Substitutions in a minibinder against a Curtobacterium protein tyrosine phosphatase

The target is this phosphatase sequence: MTAILIVCEGNVCRSPYVERVLQARLDAVAPGRFHVSSAGTAATAGAPAFPRSAEAAQRHGADLEGFASTPLTAGLLAGTDLVLTMERAHRAAVLDLAPSLLRRTFTLREFGRLVRPLLEQDDVTEDFWETFPRLVARSRLATTPATPEDDDVDDPVRGDSIDHDRMCATTDAAMDAVVACASRAAEGAGRARTAGA

Our starting binder, 78 residues long, is: GKKKKYKKAIKAIDIIEDKFDEFIENSNDPEDQKDLAKALDRIMNSKGLEKLLDSDSDDDDEEGLEELIDDFFEEIKK

The two are predicted to dock like this:
């Protein structure tokens, strides 16, 4: 099972949406293989998700039932295989707490950008979720350097429905790449079982 | 050329990843881990690796590349 932690600041707008939508999408292509959770660099424990994020999750096939915000801690990071942050500043906060996760911590948008060449070259095989740190590190050399604006997903908490739709569209696009990696890895595992049978 | 530098950078990443894994296995000091992570974060882009690799002679030898990276890791420990 692969543990993914989604990190933003408050853990009430961006990361609750991504947590539940990504979990639902990963379950559809690779049931039982992923656990997605979320936390905030400045979160209050036990706060409900913002209503607009809950509404957006429902429109995207998920819901935020039972969601409660969680402060980011070193303990959460110790059990995590991949950390995906909403902003570069959140990535920095993760690495301050858990420097050993350097090769496993990315903004969501950067990770999506880095894995796309791997998908295009058929480099995502059944063992991707065990080997990705090296593959993604190599992909960074072949990928055009991004500006900070290419990595950050703006917090829509003070915005209107257009700002929330933009947050959803931006994170959905990056999640597409994550889900594609899971789908490709699952296809490889399925072929290996069938060939062995 | 640029193709040769790219292939050398790929080899360097592989060596760095192996040495990072070894360091984490053998170290429990959070400050040492933080120092290493900071230094590697700065260098693991194409510009940082180009600077590191330019300090080596124009040499494709993996033993020379590994020695350069060992020296880099030793500098961080200081």
């Amino acid at each position: 099972m692969t543990a993914i932690l989604i990190v933003c600041e408050g853990n009430v707008c961006r990361s609750p949406y991504v947590e539940r939508v990504l979990q639902a999408r990963l379950d559809a292509v690779a049931p039982g293989r992923f656990h997605v959770s979320s936390a905030g660099t400045a979160a209050t424990a036990g706060a409900p998700a913002f209503p607009r994020s809950a509404e957006a999750a429902q429109r995207h096939g998920a819901d935020l039932e039972g969601f409660a915000s969680t402060p980011l801690t070193a303990g959460l990071l110790a059990g995590t295989d991949l950390v995906l942050t909403m902003e570069r500043a959140h990535r920095a906060a993760v690495l301050d707490l858990a420097p050993s996760l350097l090769r496993r911590t990315f903004t969501l948008r950067e990770f999506g950008r880095l894995v796309r060449p791997l998908l295009e070259q058929d480099d995502v095989t059944e063992d991707f979720w065990e080997t990705f740190p090296r593959l993604v590190a190599r992909s960074r050399l072949a990928t055009t350097p991004a500006t900070p604006e290419d990595d950050d997903v703006d917090d829509p908490v003070r915005g209107d429905s257009i700002d929330h739709d933009r947050m959803c569209a931006t994170t959905d696009a990056a999640m597409d790449a994550v889900v594609a990696c899971a789908s490709r890895a699952a296809e490889g595992a399925g072929r290996a079982r069938t060939a062995g049978a | 050329g640029k193709k040769k530098k790219y292939k050398k950078a790929i080899k360097a990443i592989d060596i760095i990843e192996d040495k990072f894994d070894e360091f984490i296995e053998n170290s429990n000091d959070p400050e040492d881990q933080k120092d290493l992570a900071k230094a590697l974060d700065r260098i693991m882009n194409s510009k940082g690796l180009e600077k590191l690799l330019d300090s080596d002679s124009d040499d494709d030898d993996e033993e020379g590349l590994e020695e350069l990276i060992d020296d880099f890791f030793e500098e961080i420990k200081k």

The site combines arginines with exposed hydrophobic side chains. The target's R91, L95, D96, R134, A137, R138, R140 and L141 lie in helices, and P99, S100, L102 and R103 in loops. The binder's first helix runs from L141 across to S100, while its second meets P99, L102 and R91.

Every structure and binding outcome here is a computed prediction, not a measurement. We compare each design with the reference, the best so far, beginning with the starting binder. Substitutions are always in the binder.

1. We begin with Y6K+F20A in the first helix. Y6 rests against the target's L141, and F20 against S100, L102 and R103. The predicted verdict on binding: much worse. No reliable pose emerges, so we have no new contacts to read. A positive charge near this arginine-rich surface may be unwelcome, but we cannot separate the two substitutions.

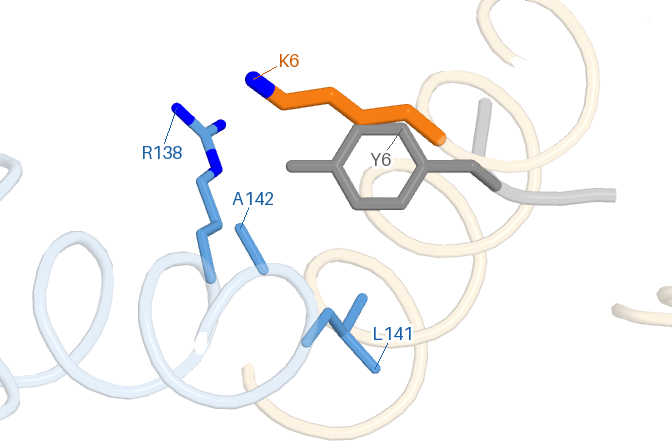
Y6K laid onto the reference pose near R138, L141 and A142, with the old side chain gray, the new one orange and target residues blue. Throughout, dashed lines are the polar contacts of just the one model drawn; some don't hold up in repeat predictions, and the text doesn't count them.

2. Next comes E17Q+D18Y+P30S+Q33I. E17 forms a salt bridge with the target's R103 and touches R134, and D18 pairs with R134. In the second helix, P30 grazes P99 and Q33 lies against it. The combination is predicted to strongly disfavor binding, and the binder cannot be placed with confidence. Removing acids that face arginines may contribute, though no single substitution can be blamed.

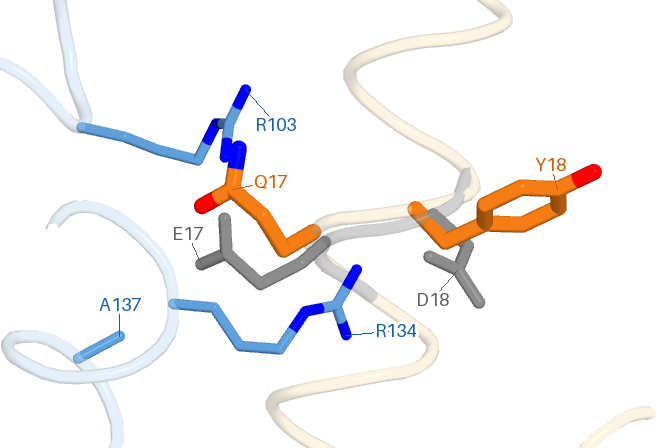
E17Q+D18Y laid onto the reference pose, beside R103, R134 and A137.

3. Now take I24L+K34R. I24 contacts the target's S100, while K34 only brushes D96 and P99. Predicted affinity is about maintained, and the reference stays. L24 keeps the S100 contact, R34 hydrogen-bonds to the backbone of D96, and the binder's K38 gains a salt bridge with D96. Such exposed polar contacts may gain little over contact with water.

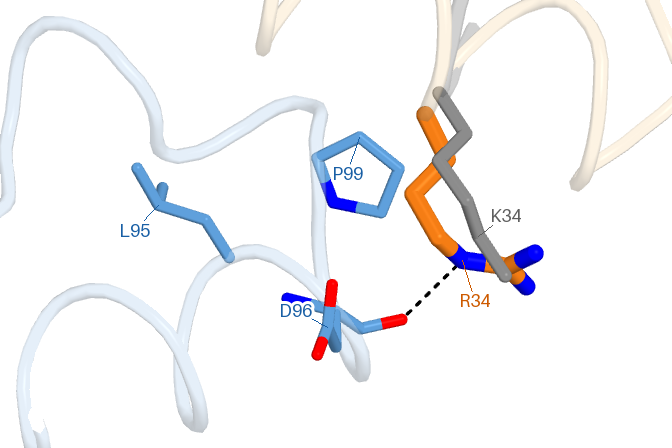
K34R with the target's L95, D96 and P99.

4. In A9K+A37I+L40Y, the first position touches the target's L141. A37, in the second helix, meets P99 and L102, and L40 also meets L102. Think of this set as a predicted upgrade; it becomes the reference. I37 now reaches L95 too, while K9 and Y40 keep their predecessors' partners. Elsewhere, the binder's M44 gains contact with R140, and F20 loses its hold on the target. Larger side chains plausibly fill the hydrophobic patch better, but the credit belongs to the group.

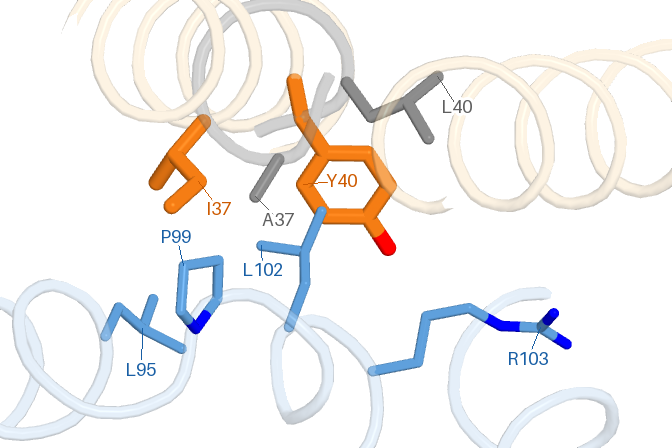
A37I+L40Y with the target's L95, P99, L102 and R103.

5. We turn to Y6M+E17D. Y6 leans on the target's L141, and E17 now touches A137 while pairing with R103. The computed verdict: binding is roughly steady, so we keep the reference. The shorter D17 retains the salt bridge but leaves A137. M6 scarcely reaches L141, and the binder's I10 loses it. Apparently these particular contacts have some slack.

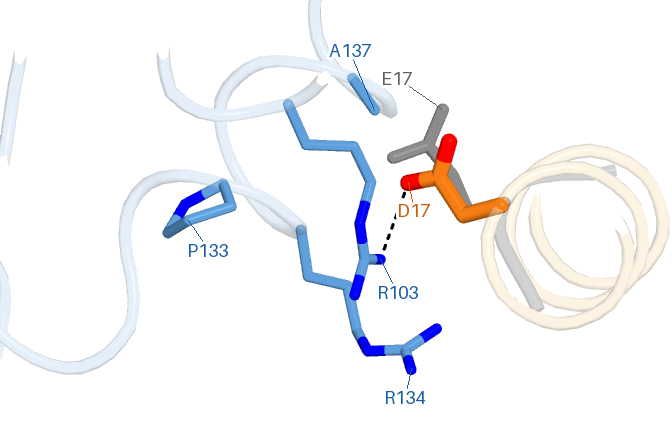
E17D among the target's R103, P133, R134 and A137.

6. Consider I10L+E17G+M44L. I10 sits against the target's R138 and L141, E17 against R103 and A137, and M44, in a binder loop, against R140. Together they have a roughly neutral influence on predicted binding, and none is carried forward. Both leucines preserve the old contacts. G17 hydrogen-bonds to R103 through its backbone, and the binder's D18 picks up a salt bridge with R103, which may compensate for the missing glutamate.

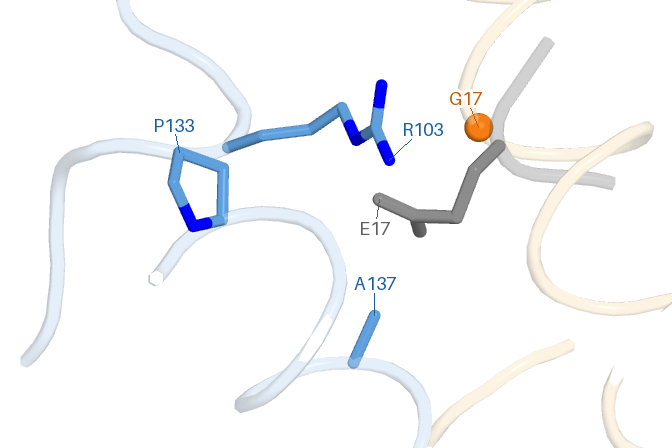
E17G near the target's R103, P133 and A137.

7. The next design is I10E+I13V+E17L+L49I. I10 and I13 both contact the target's R138 and L141, with I13 also on A137. E17 pairs with R103, and L49, in the third helix, skims R140. Predicted affinity worsens. E10 touches R138 without forming a salt bridge and loses L141. V13 keeps its partners, L17 lies against R103, R134 and A137, and I49 reaches L141. Thinner hydrophobic cover from positions 10 and 13 is one possible cause.

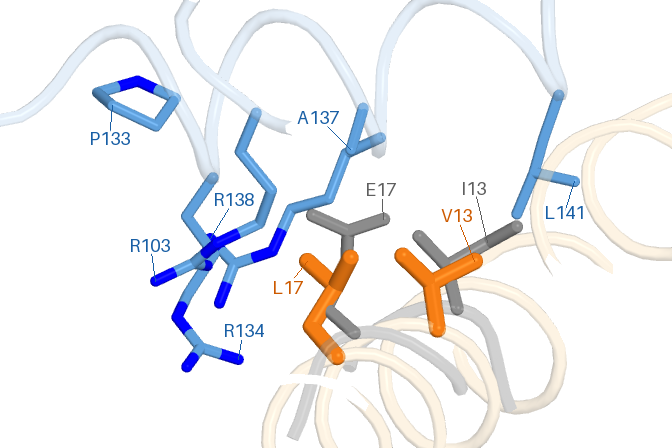
E17L+I13V with the target's R103, R134, A137, R138 and L141.

8. Now M44L+K47E. M44 contacts the target's R140, whereas K47, in the third helix, has no lasting partner on the target. Read this pair as a predicted downgrade. L44 only grazes R140, and E47 stays out of contact. Since M44L was tolerated in design 6, the charge reversal is a suspect, but the contacts do not explain the result.

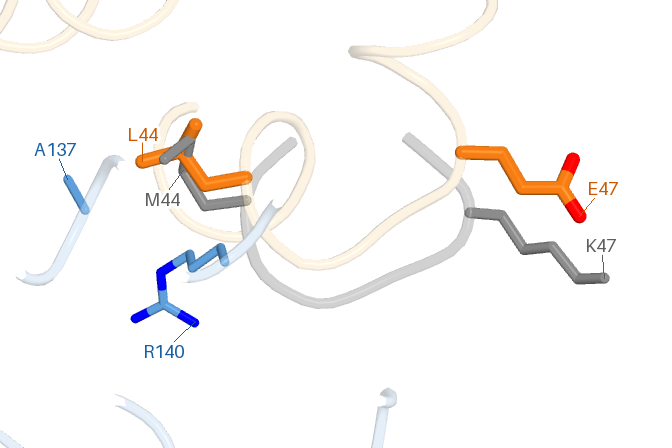
M44L+K47E with the target's A137 and R140.

9. With I24G+Q33L+Y40L we are at the target's loop, where I24 and Q33 touch P99 and Y40 touches L102. The verdict on predicted binding: far worse, with no dependable pose. Glycine removes a hydrophobic side chain and tends to loosen a helix, while leucine reverses part of design 4. Either might weaken the fit against this loop.

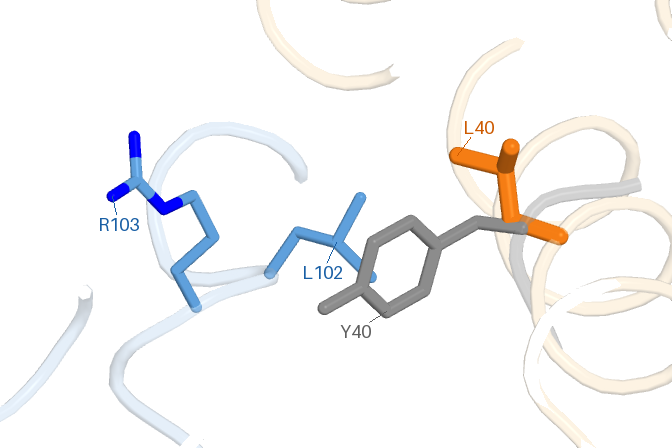
Y40L laid onto the reference pose, beside L102 and R103.

10. Here is K9N+D14G+K34R+L49F. K9 lies on the target's L141, and D14 forms salt bridges with R134 and R138. K34 and L49 lightly touch D96 and R140, respectively. The set heavily disfavors binding in the prediction. G14 loses the salt bridges, F49 makes no stable contact, and the binder's I10 slips off L141. N9 keeps L141, and R34 pairs with D96. The likeliest cost is losing an acid that serves both arginines.

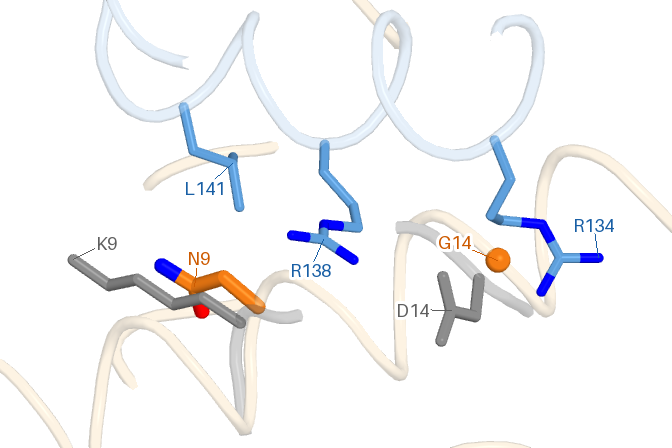
D14G+K9N with the target's R134, R138 and L141.

11. Next, I37L+D41Y+L53S. I37 spans the target's L95, P99 and L102, D41 pairs with R91, and L53, in the third helix, just reaches L141. Expected affinity falls sharply. L37 retains only L102, Y41 trades the salt bridge for a hydrogen bond to R91 and contact with L102, and S53 has no steady partner. Isoleucine's branching may suit this patch better, though the lost charge pair or a weakened binder core could also matter.

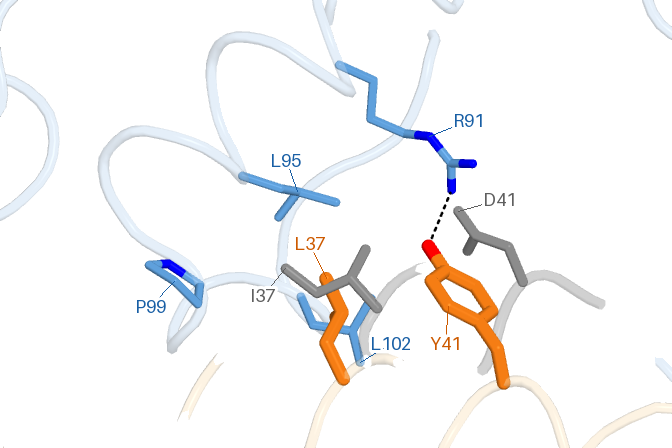
I37L+D41Y with the target's R91, L95, P99 and L102.

12. I13V+D14H+E17A changes the middle of the first helix. I13 contacts the target's A137, R138 and L141, D14 pairs with R134 and R138, and E17 with R103. Count this as a large predicted downgrade, with no trustworthy pose. Position 17 has already tolerated glycine, so suspicion falls more on losing the charge at 14, perhaps compounded by the smaller valine.

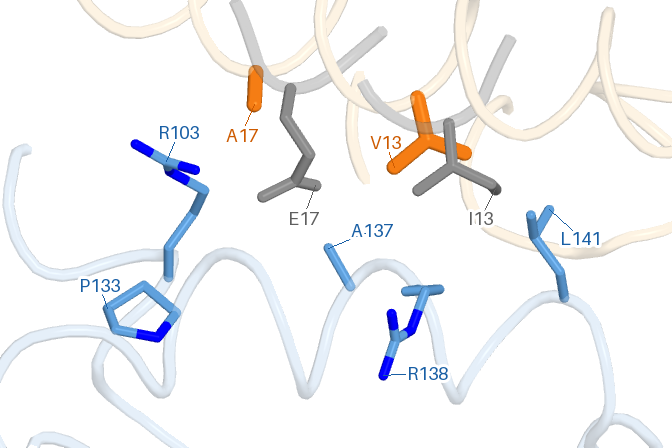
I13V+E17A with the target's R103, A137, R138 and L141.

13. We now try E17G+M44L, replacing the glutamate on the target's R103 and A137 and the methionine on R140. The modelled verdict is steady binding, and the reference holds. Again G17 hydrogen-bonds to R103 through its backbone, the binder's D18 pairs with R103, and L44 keeps R140. This is design 6 without I10L, suggesting that isoleucine and leucine serve about equally at position 10.

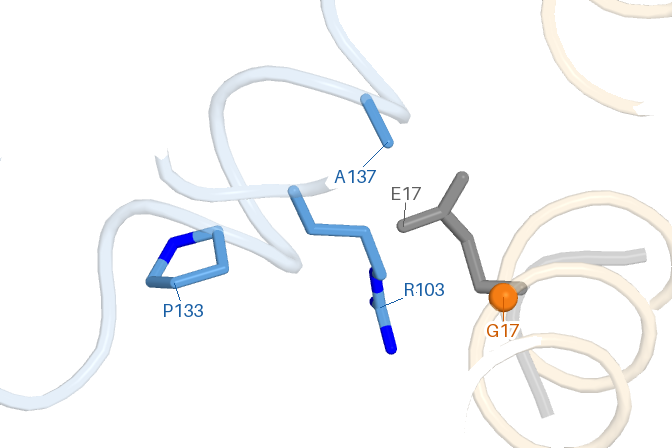
E17G beside the target's R103, P133 and A137.

14. In K9Y+D14I+Y40H, we replace the lysine on the target's L141, the aspartate between R134 and R138, and the tyrosine on L102. These substitutions are predicted to disfavor binding greatly, and no convincing pose is found. Isoleucine cannot balance arginine's charge, and histidine offers L102 less hydrophobic surface. Each design lacking D14 has fared badly, although other substitutions always came along.

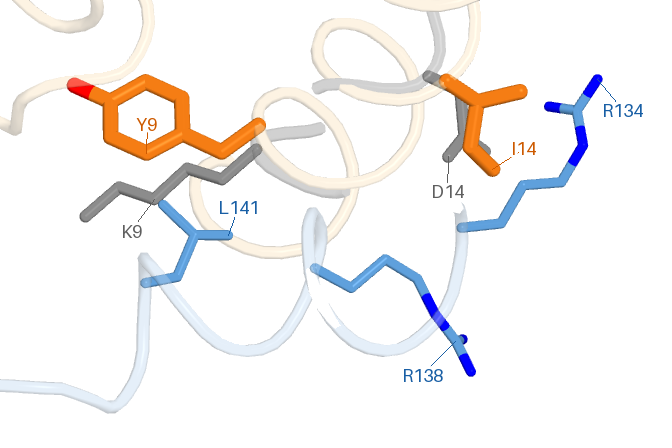
D14I+K9Y with the target's R134, R138 and L141.

15. Take F20A+D32E. In the current reference, neither F20 in the first helix nor D32 in the second holds a steady contact with the target. Predicted affinity improves, and this becomes the reference. A20 just brushes L102 and E32 makes no lasting contact, so the contacts explain little. Removing an idle ring may let the helices settle, and both new residues favor helix formation. Recall that F20A fared badly in design 1, with a different companion and while F20 still touched the target.

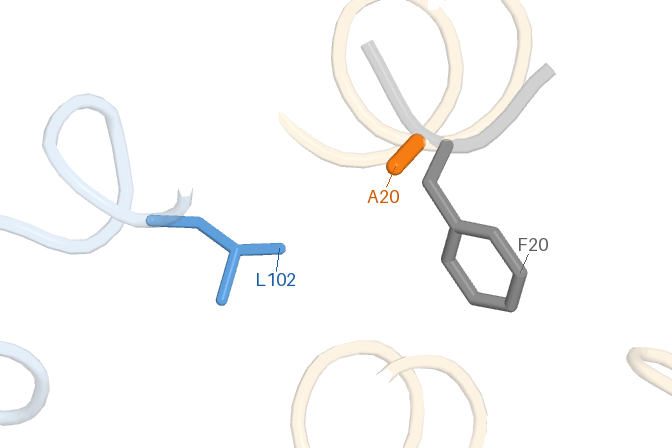
F20A beside the target's L102.

16. Now I10L+E17G+Q33K+N45T. I10 contacts the target's R138 and L141, E17 meets R103 and A137, and Q33 lies on P99. N45, in a loop, has no steady partner. Think of these as a computed upgrade, which we adopt as the reference. L10 and K33 keep the old partners, G17 hardly touches R103, and T45 stays clear. The binder's I24 gains S100, while D14 loses a backbone hydrogen bond to R134. I10L and E17G made little difference earlier, so Q33K or N45T may be responsible, but neither is isolated.

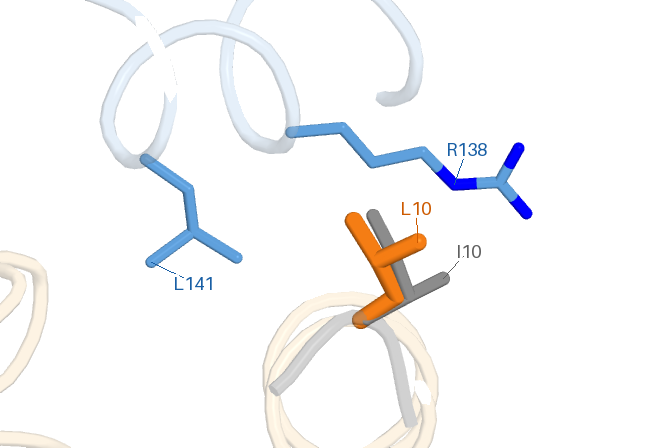
I10L with the target's R138 and L141.

17. We come to K9E+A20L+I24R. K9 rests on the target's L141, A20 grazes L102, and I24 covers P99, S100 and L102. The predicted verdict: much worse. The pose shifts, R24 loses steady contact, and L20 only skims L102 and R103. E9 pairs with R138, but D14 loses that salt bridge, and the binder's Y6 and L10 leave L141. The new acid may pull the helix out of place, while arginine probably suits the loop poorly.

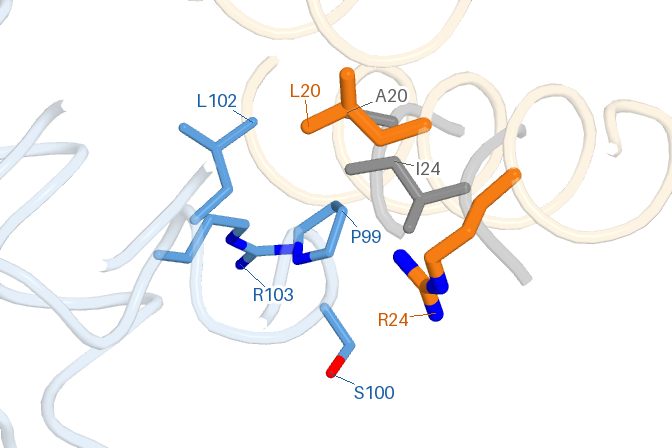
I24R+A20L with the target's P99, S100, L102 and R103.

The best overall is design 16, carrying A9K+I10L+E17G+F20A+D32E+Q33K+A37I+L40Y+N45T. It has a confidently modelled interface and is predicted to bind far better than the start.

Its sequence is: GKKKKYKKKLKAIDIIGDKADEFIENSNDPEEKKDLIKAYDRIMTSKGLEKLLDSDSDDDDEEGLEELIDDFFEEIKK

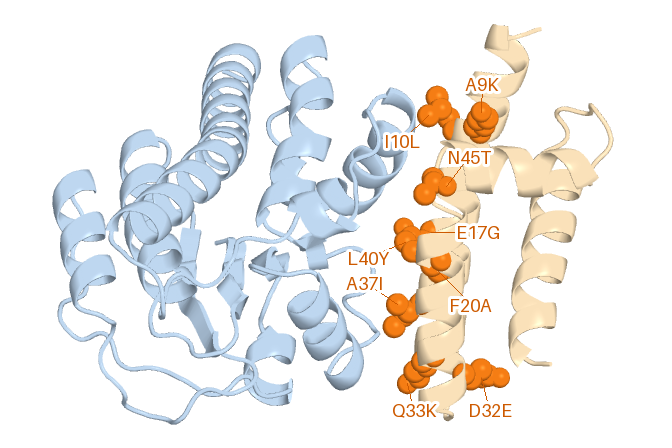
The final complex, with the target pale blue, the binder pale orange and side chains that differ from the start as orange spheres.

So what does this target want? The predictions favor covering two hydrophobic patches and pairing acids with the nearby arginines. Around the target's L141, the binder uses Y6, the aliphatic stem of K9, leucine or isoleucine at 10, and I13. Across L95, P99 and L102, it uses I24, I37 and Y40, with K33 against P99. Among the acids, the case is strongest for D14, facing the target's R134 and R138. D18 also pairs with R134, D21 with R103 and D41 with R91. In this setting, positions 17 and 20 can be small.

The predictions argue against removing the charge at 14, putting acids at 9 or 10, placing glycine or arginine at 24, or giving up I37 and Y40. Extra polar contacts with the target's D96 bring no evident gain. Because substitutions always came in groups, these preferences for individual positions remain inferences.